Biochemist: The target is bacterial S-adenosylmethionine decarboxylase: MFLKDTFGIKAGTLSPDTEQTTFHIYYKETQPMSALALKRQEAFEPVASSPKAFETQQVWGIASAIDIYNCNPDTIRDADAIRRFVVELCDLIEMRRFGETQVVHFGEDERVAGYSMVQLIETSLISGHFANLTNAVYLDVFSCKAYDPETVRRFAQNYFGGTHSAINVTMRH

The starting nanobody, numbered sequentially rather than by an antibody scheme, is: QLQLVESGGGLVQAGGSMRLSCAASRNIEDDVMGWHRQAPGKQRELVAKIFFRARKYADSVKGRFTISRDNTKNTVYLQMNSLKVEDTAVYYCAALKPPLRREYWGQGTQVTVSS

In silico complex, binder last:
Amino acid sequence: MFLKDTFGIKAGTLSPDTEQTTFHIYYKETQPMSALALKRQEAFEPVASSPKAFETQQVWGIASAIDIYNCNPDTIRDADAIRRFVVELCDLIEMRRFGETQVVHFGEDERVAGYSMVQLIETSLISGHFANLTNAVYLDVFSCKAYDPETVRRFAQNYFGGTHSAINVTMRH
Amino acid sequence: QLQLVESGGGLVQAGGSMRLSCAASRNIEDDVMGWHRQAPGKQRELVAKIFFRARKYADSVKGRFTISRDNTKNTVYLQMNSLKVEDTAVYYCAALKPPLRREYWGQGTQVTVSS
């Protein structure tokens, strides 16, 4: 149950469970640098990563893998906050959720412990893992309806309080 | 710690246009910014919101209103075209910075649409 906020957005249902997820190794150092480095990354987006590029390339869909580092530890350990994130993100990028947001905690192995999340949307799905040990968030947003991957990266980084993030966009054919 | 000041409201004839401005006291690039309105005797409702390149509108204003911002001026705009009498309301600028859910509101600006 998502608490109503100022903008009237309602959260999805609570669904705790656990499953272990492996950590991803980040191959490219995110710059410790300022917002200027983030703006340069934005300026070098692949053609296929924007809604216009999606429409002109006639691809089936867009998949974004987003890694967010040094996140707020309280937010990533709060199942209701994770459910609220999904509601707010889907509202922002105009994706219609199907069914409840599933949020499951896996806690036996502290090396990989944290919440996992899955949300079906009518145009595909959103998933993520929220790693306790490193305070990292790993998101996957896959949709056959166009959306802006950089909007998703920025919103997610701000929501979870990350200090930096990386994104990899794949066009699906 | 965030002050929002609306301007640009006033009286306009139906079918006319008007632009509202919301000046922020700090950089708002990372905030979800929005316009809300409250007509007499009605509840406050979302009109439009903006975050980065994403914009969302209430169905009642879609196609007539445009939200935009200028980050160099820390200002959010609401361009209102094809105004109708039912658009008459006090318009409020709002900011929300998740996840703390701290919300900031302006004092409002009156928009009156005459037939």

Structural biologist: Structures and outcomes alike are computed, not measured, with each substitution judged by a prediction model's score for the interface.

Biochemist: The first trial pairs p.Glu29Met in the binder's CDR1 with p.Phe52Tyr in CDR2. What happens?

Structural biologist: The variant is far inferior by the score, so the start remains the working design. Binder Glu29 originally forms a salt bridge with target Arg154, while Phe52 rests against the target's helical Glu150, Thr151 and Arg154. The variant cannot be placed reliably. Losing the charge may hurt, but this trial cannot separate the two substitutions.

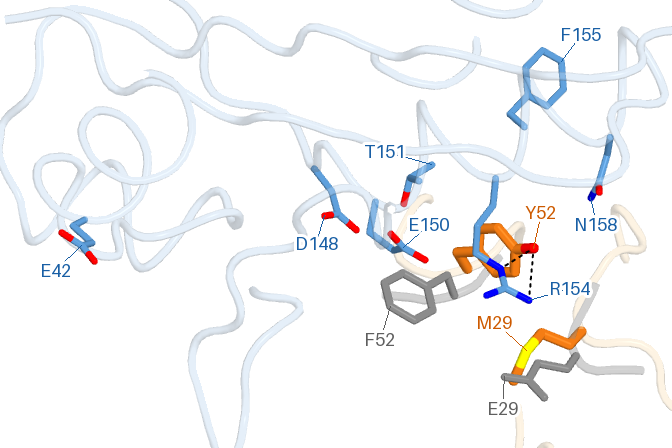
The p.Glu29Met and p.Phe52Tyr sites, with old side chains gray, new ones orange, and target residues including Glu150, Thr151 and Arg154 blue. In every panel, a dashed line is a polar contact in that particular model; the text goes by what most predictions agree on, which may be fewer bonds.

Biochemist: What about p.Arg53His in CDR2?

Structural biologist: It is also far inferior and is dropped. Arg53 makes a salt bridge with Asp148 in a target loop. Histidine is shorter and mostly neutral, so it probably cannot keep that pairing, though there is no trustworthy pose to confirm this.

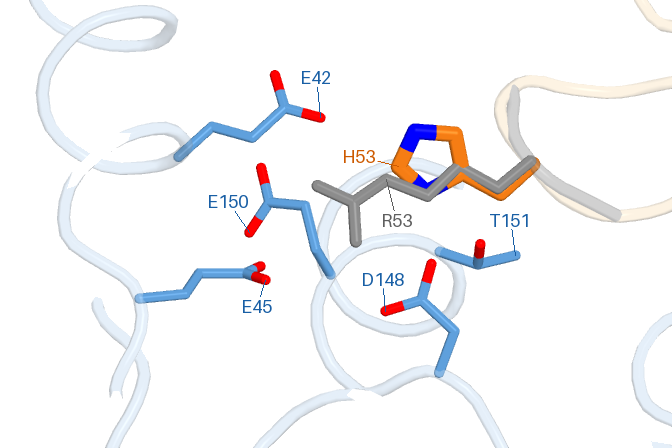
The p.Arg53His variant laid onto the earlier pose, with target Asp148, Glu150 and Thr151.

Biochemist: And p.Phe52Asp, next door?

Structural biologist: By the score it is about level, and Phe52 stays. In a shifted pose, aspartate hydrogen-bonds to target Thr151 and pairs with Arg154, but sits near the like-charged Asp148. Binder Glu29 meanwhile trades its Arg154 salt bridge for a backbone hydrogen bond. The gains and losses plausibly cancel.

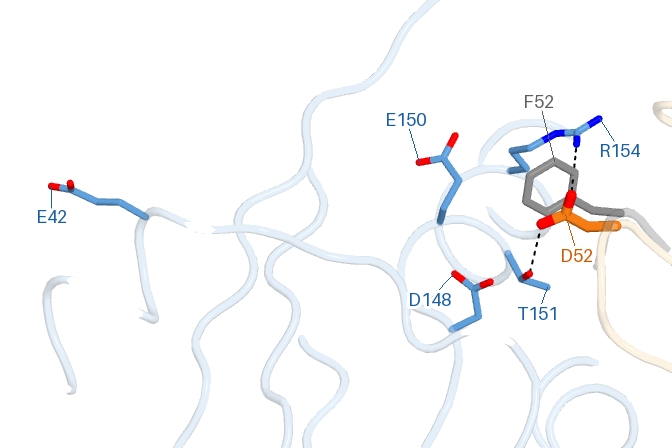
The p.Phe52Asp site with target Asp148, Thr151 and Arg154.

Biochemist: How do p.Arg101Glu and p.Glu103Gln fare together in CDR3?

Structural biologist: The pair is superior by the score and enters the working design. Arg101 puts a positive charge near target Arg84, whereas Glu101 forms a salt bridge with it as the pose adjusts. Neither residue at binder position 103 has a consistent contact here. The charge reversal is a tempting explanation, but neither substitution can take the credit alone.

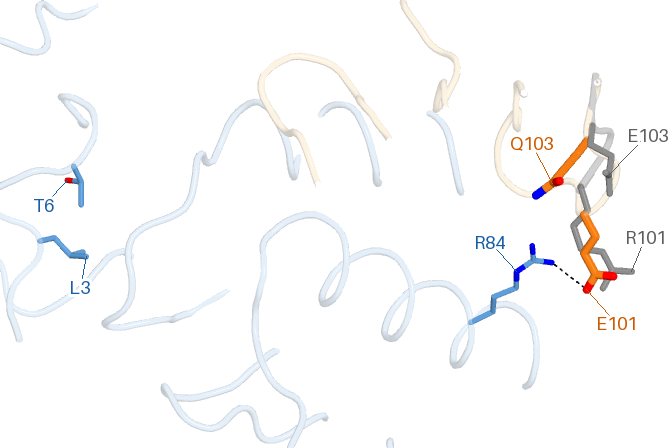
The p.Arg101Glu and p.Glu103Gln sites with target Leu3, Thr6 and Arg84.

Biochemist: What does p.Glu29Tyr do in CDR1?

Structural biologist: It makes the design far inferior, so Glu29 is kept. The binder moves, and tyrosine lies against target Arg154 with a hydrogen bond in place of the salt bridge. A neutral partner seems a poor replacement for an acid here, which also fits the earlier methionine variant.

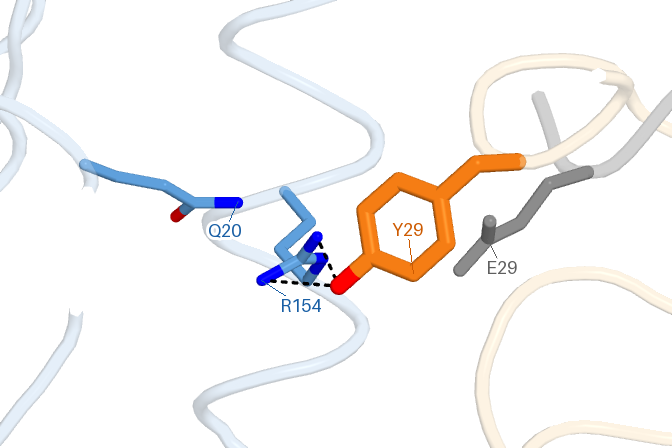
The p.Glu29Tyr site with target Gln20 and Arg154.

Biochemist: How about p.Leu96Tyr in CDR3?

Structural biologist: That is superior by the score and is carried forward. Leu96 has no stable contact, while tyrosine, in an adjusted pose, hydrogen-bonds to Glu88 on a target helix. Its longer reach and hydroxyl group probably let it use a surface that leucine cannot.

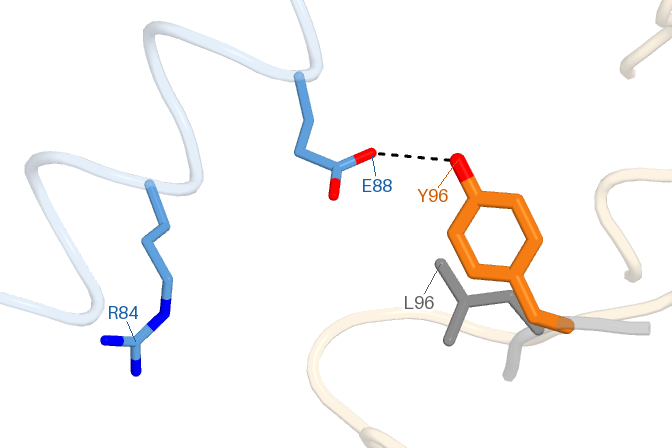
The p.Leu96Tyr site with target Arg84 and Glu88.

Biochemist: And p.Glu101Arg, restoring the original CDR3 residue?

Structural biologist: The score is essentially unchanged, and Glu101 stays. In the working design, glutamate now only grazes target Arg84. Arginine brings back the like-charge pairing, while the pose shifts and binder Arg53 gains contact with target Glu150. The charge at 101 seems to matter little in this background, which cautions against crediting it for the earlier gain.

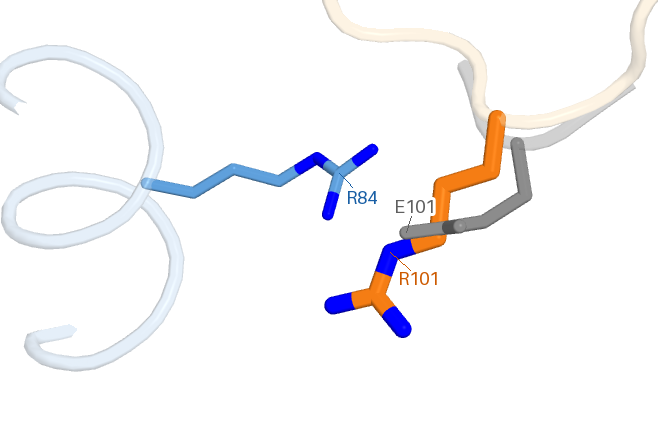
The p.Glu101Arg site with target Arg84, the old binder laid onto the new pose.

Biochemist: What comes of p.Asp30Gln in CDR1?

Structural biologist: An inferior design by the score, so it is set aside. Asp30 at this stage forms a salt bridge with target Arg154 and lies against Asn158. With glutamine the binder shifts, the bridge is gone and Asn158 is only brushed. This suggests that a second acid near Arg154 is useful.

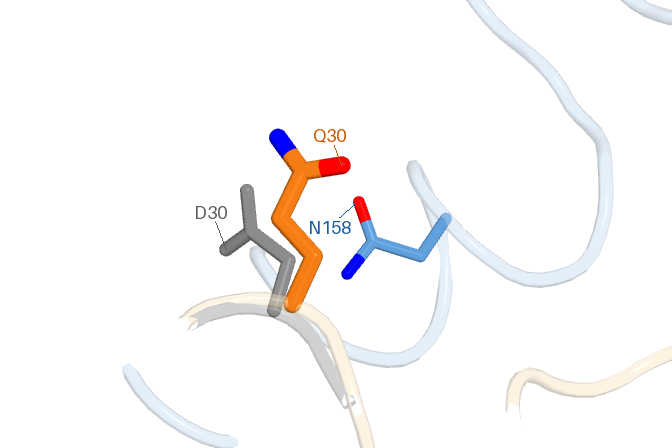
The p.Asp30Gln site with target Asn158, the old binder laid onto the new pose.

Biochemist: Where does p.Pro99Gly in CDR3 land?

Structural biologist: It is superior and joins the working design. Proline rests on target Tyr159, whereas glycine only skims Tyr159 and Arg84. The new contacts appear elsewhere: binder framework His36 settles against target Thr6 and hydrogen-bonds to its backbone, and binder Lys49 bonds to the backbone of target Phe7. A more flexible loop may allow this reseating.

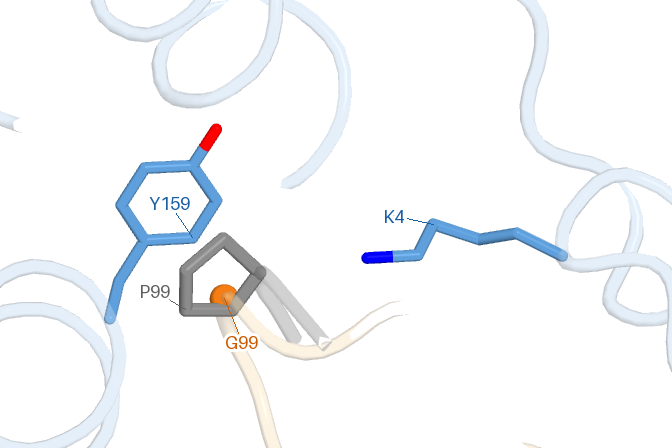
The p.Pro99Gly site with target Lys4 and Tyr159, the old binder laid onto the new pose.

Biochemist: What does p.Phe52Tyr do on its own?

Structural biologist: It scores about the same and is not adopted. Both rings lie against target Glu150, Thr151 and Arg154, so the hydroxyl adds nothing evident. That points toward p.Glu29Met as the problem in the first trial, although the background has since changed.

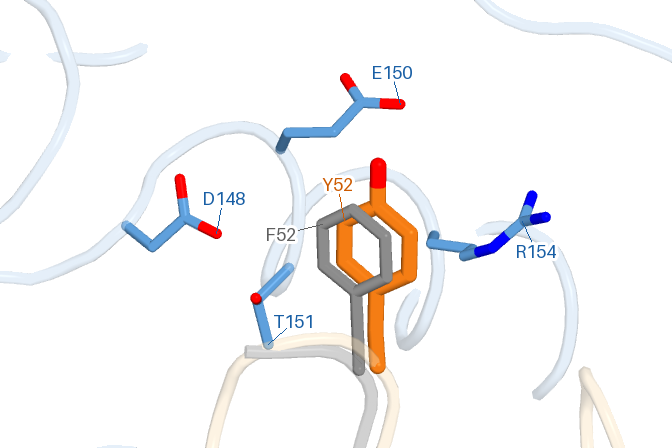
The p.Phe52Tyr site with target Glu150, Thr151 and Arg154.

Biochemist: And its CDR2 neighbor, with p.Phe51Ser?

Structural biologist: That variant is far inferior by the score, and Phe51 stays. The ring contacts target Leu92, Arg154 and Phe155, all in helices, while serine keeps only Leu92. As the pose moves, binder Val32 loses target Phe7 and binder His36 loses Thr6. A small polar side chain probably leaves this largely hydrophobic patch underfilled.

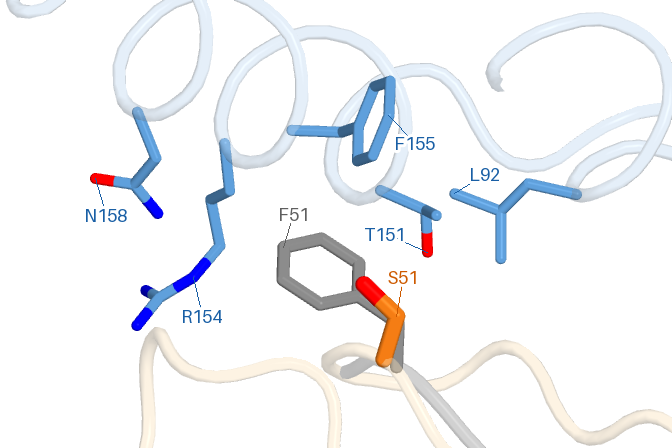
The p.Phe51Ser site with target Leu92, Arg154 and Phe155.

Biochemist: How does p.Gly34Asp in CDR1 compare?

Structural biologist: It is roughly tied with the working design, which stands. Glycine lightly touches target Phe7, and aspartate finds no lasting partner. The binder shifts and loses the same Val32 and His36 contacts, so their loss alone is unlikely to explain the serine result.

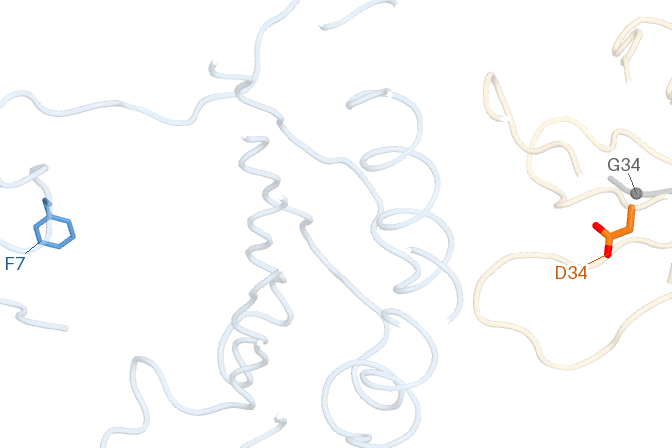
The p.Gly34Asp site with target Phe7.

Biochemist: What about p.Tyr104Val in CDR3?

Structural biologist: The score hardly moves, and Tyr104 is retained. Neither side chain engages the target consistently. In the altered pose, binder Glu101 regains its salt bridge with target Arg84, while binder Val32 and His36 lose their hold on Phe7 and Thr6. These changes may offset each other, or each may count for little.

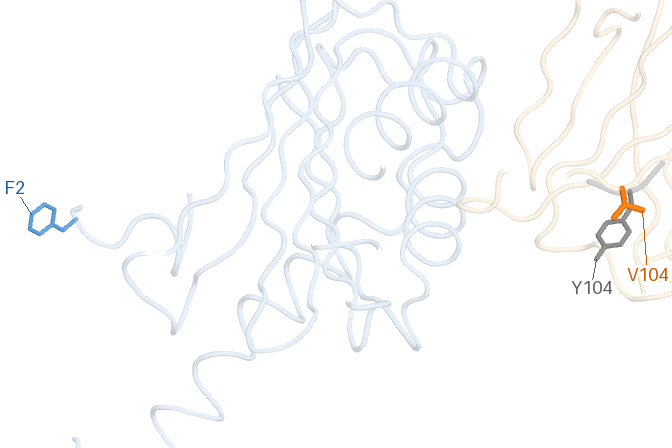
The p.Tyr104Val site with target Phe2.

Biochemist: And p.Gly99Ser with p.Arg102Ser, both in CDR3?

Structural biologist: Together they are far inferior, and neither is kept. Ser99 sits against target Tyr159 more fully than glycine, while Ser102 loses arginine's faint contact with target Phe2. Binder Glu101 pairs with Arg84, but the shift separates framework His36 and Leu46 from target Thr6 and Phe7. Position 99 may need glycine's freedom, though the blame cannot be divided.

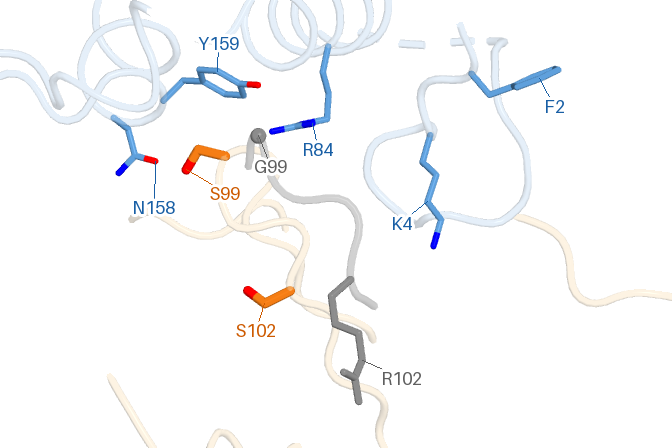
The p.Gly99Ser and p.Arg102Ser sites with target Phe2, Arg84 and Tyr159.

Biochemist: What follows from p.Pro98Trp in the same loop?

Structural biologist: By the score it is far inferior, so proline stays. Pro98 fits against the target's helical Phe155, Asn158 and Tyr159. Tryptophan keeps both aromatic partners and reaches Glu88, but loses Asn158. Binder Asp30 also loses Asn158, and His36 parts from target Thr6. The bulky ring may displace the binder, or the loop may depend on proline's shape.

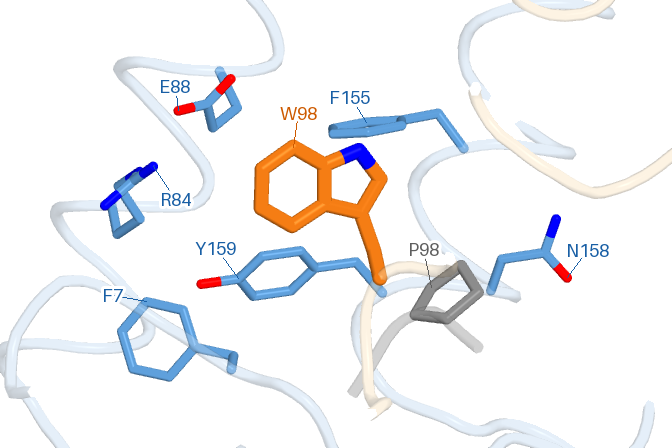
The p.Pro98Trp site with target Glu88, Phe155, Asn158 and Tyr159.

Biochemist: How does p.Leu100Gln in CDR3 fare?

Structural biologist: It is on a par with the working design and is not taken up. Neither leucine nor glutamine makes a persistent target contact, which fits the indifference to polarity here.

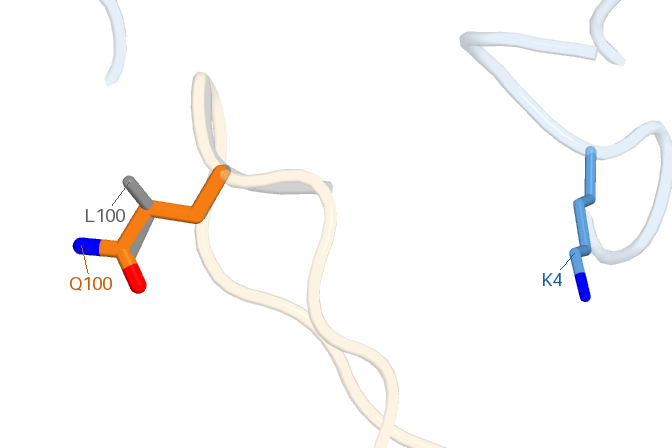
The p.Leu100Gln site with target Lys4.

Biochemist: Which design ranks highest overall?

Structural biologist: The one carrying p.Leu96Tyr, p.Pro99Gly, p.Arg101Glu and p.Glu103Gln. It is far superior to the start by the score, and its interface is predicted with confidence: QLQLVESGGGLVQAGGSMRLSCAASRNIEDDVMGWHRQAPGKQRELVAKIFFRARKYADSVKGRFTISRDNTKNTVYLQMNSLKVEDTAVYYCAAYKPGLERQYWGQGTQVTVSS

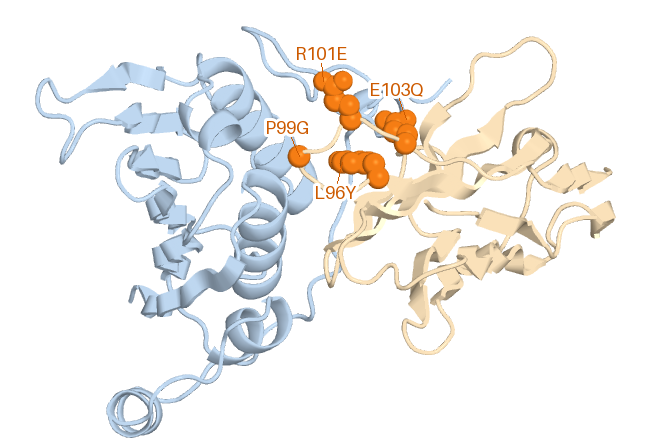
The whole final complex, with the target pale blue, the binder pale orange and side chains that differ from the start as orange spheres.

Biochemist: What does this target want from a binder?

Structural biologist: The predictions favor a hydrophobic center with complementary charges around it. On the binder, that means a large nonpolar ring at 51 against target Leu92 and Phe155, and compact Pro98 against Phe155, Asn158 and Tyr159. They favor acids at 29 and 30 for target Arg154, and arginine at 53 for target Asp148. Binder Lys49 and Lys56 pair with target Asp91, though no trial varies them.

In CDR3, they favor glycine at 99 and tyrosine at 96. In the final model, Tyr96 lies against target Phe7, as do binder Val32, His36, Leu46, Lys49, Ala94 and Gln103, so its earlier bond to Glu88 may not be its whole value. Gln103 also hydrogen-bonds to target Thr6 and the Leu3 backbone, but is never tested alone.

Binder positions 34, 52, 100, 101 and 104 tolerate the single substitutions tried. For predicted binding, the changes to avoid are removing the charges at 29, 30 or 53, putting a small polar residue at 51 or a bulky one at 98, and placing serines at 99 and 102 together.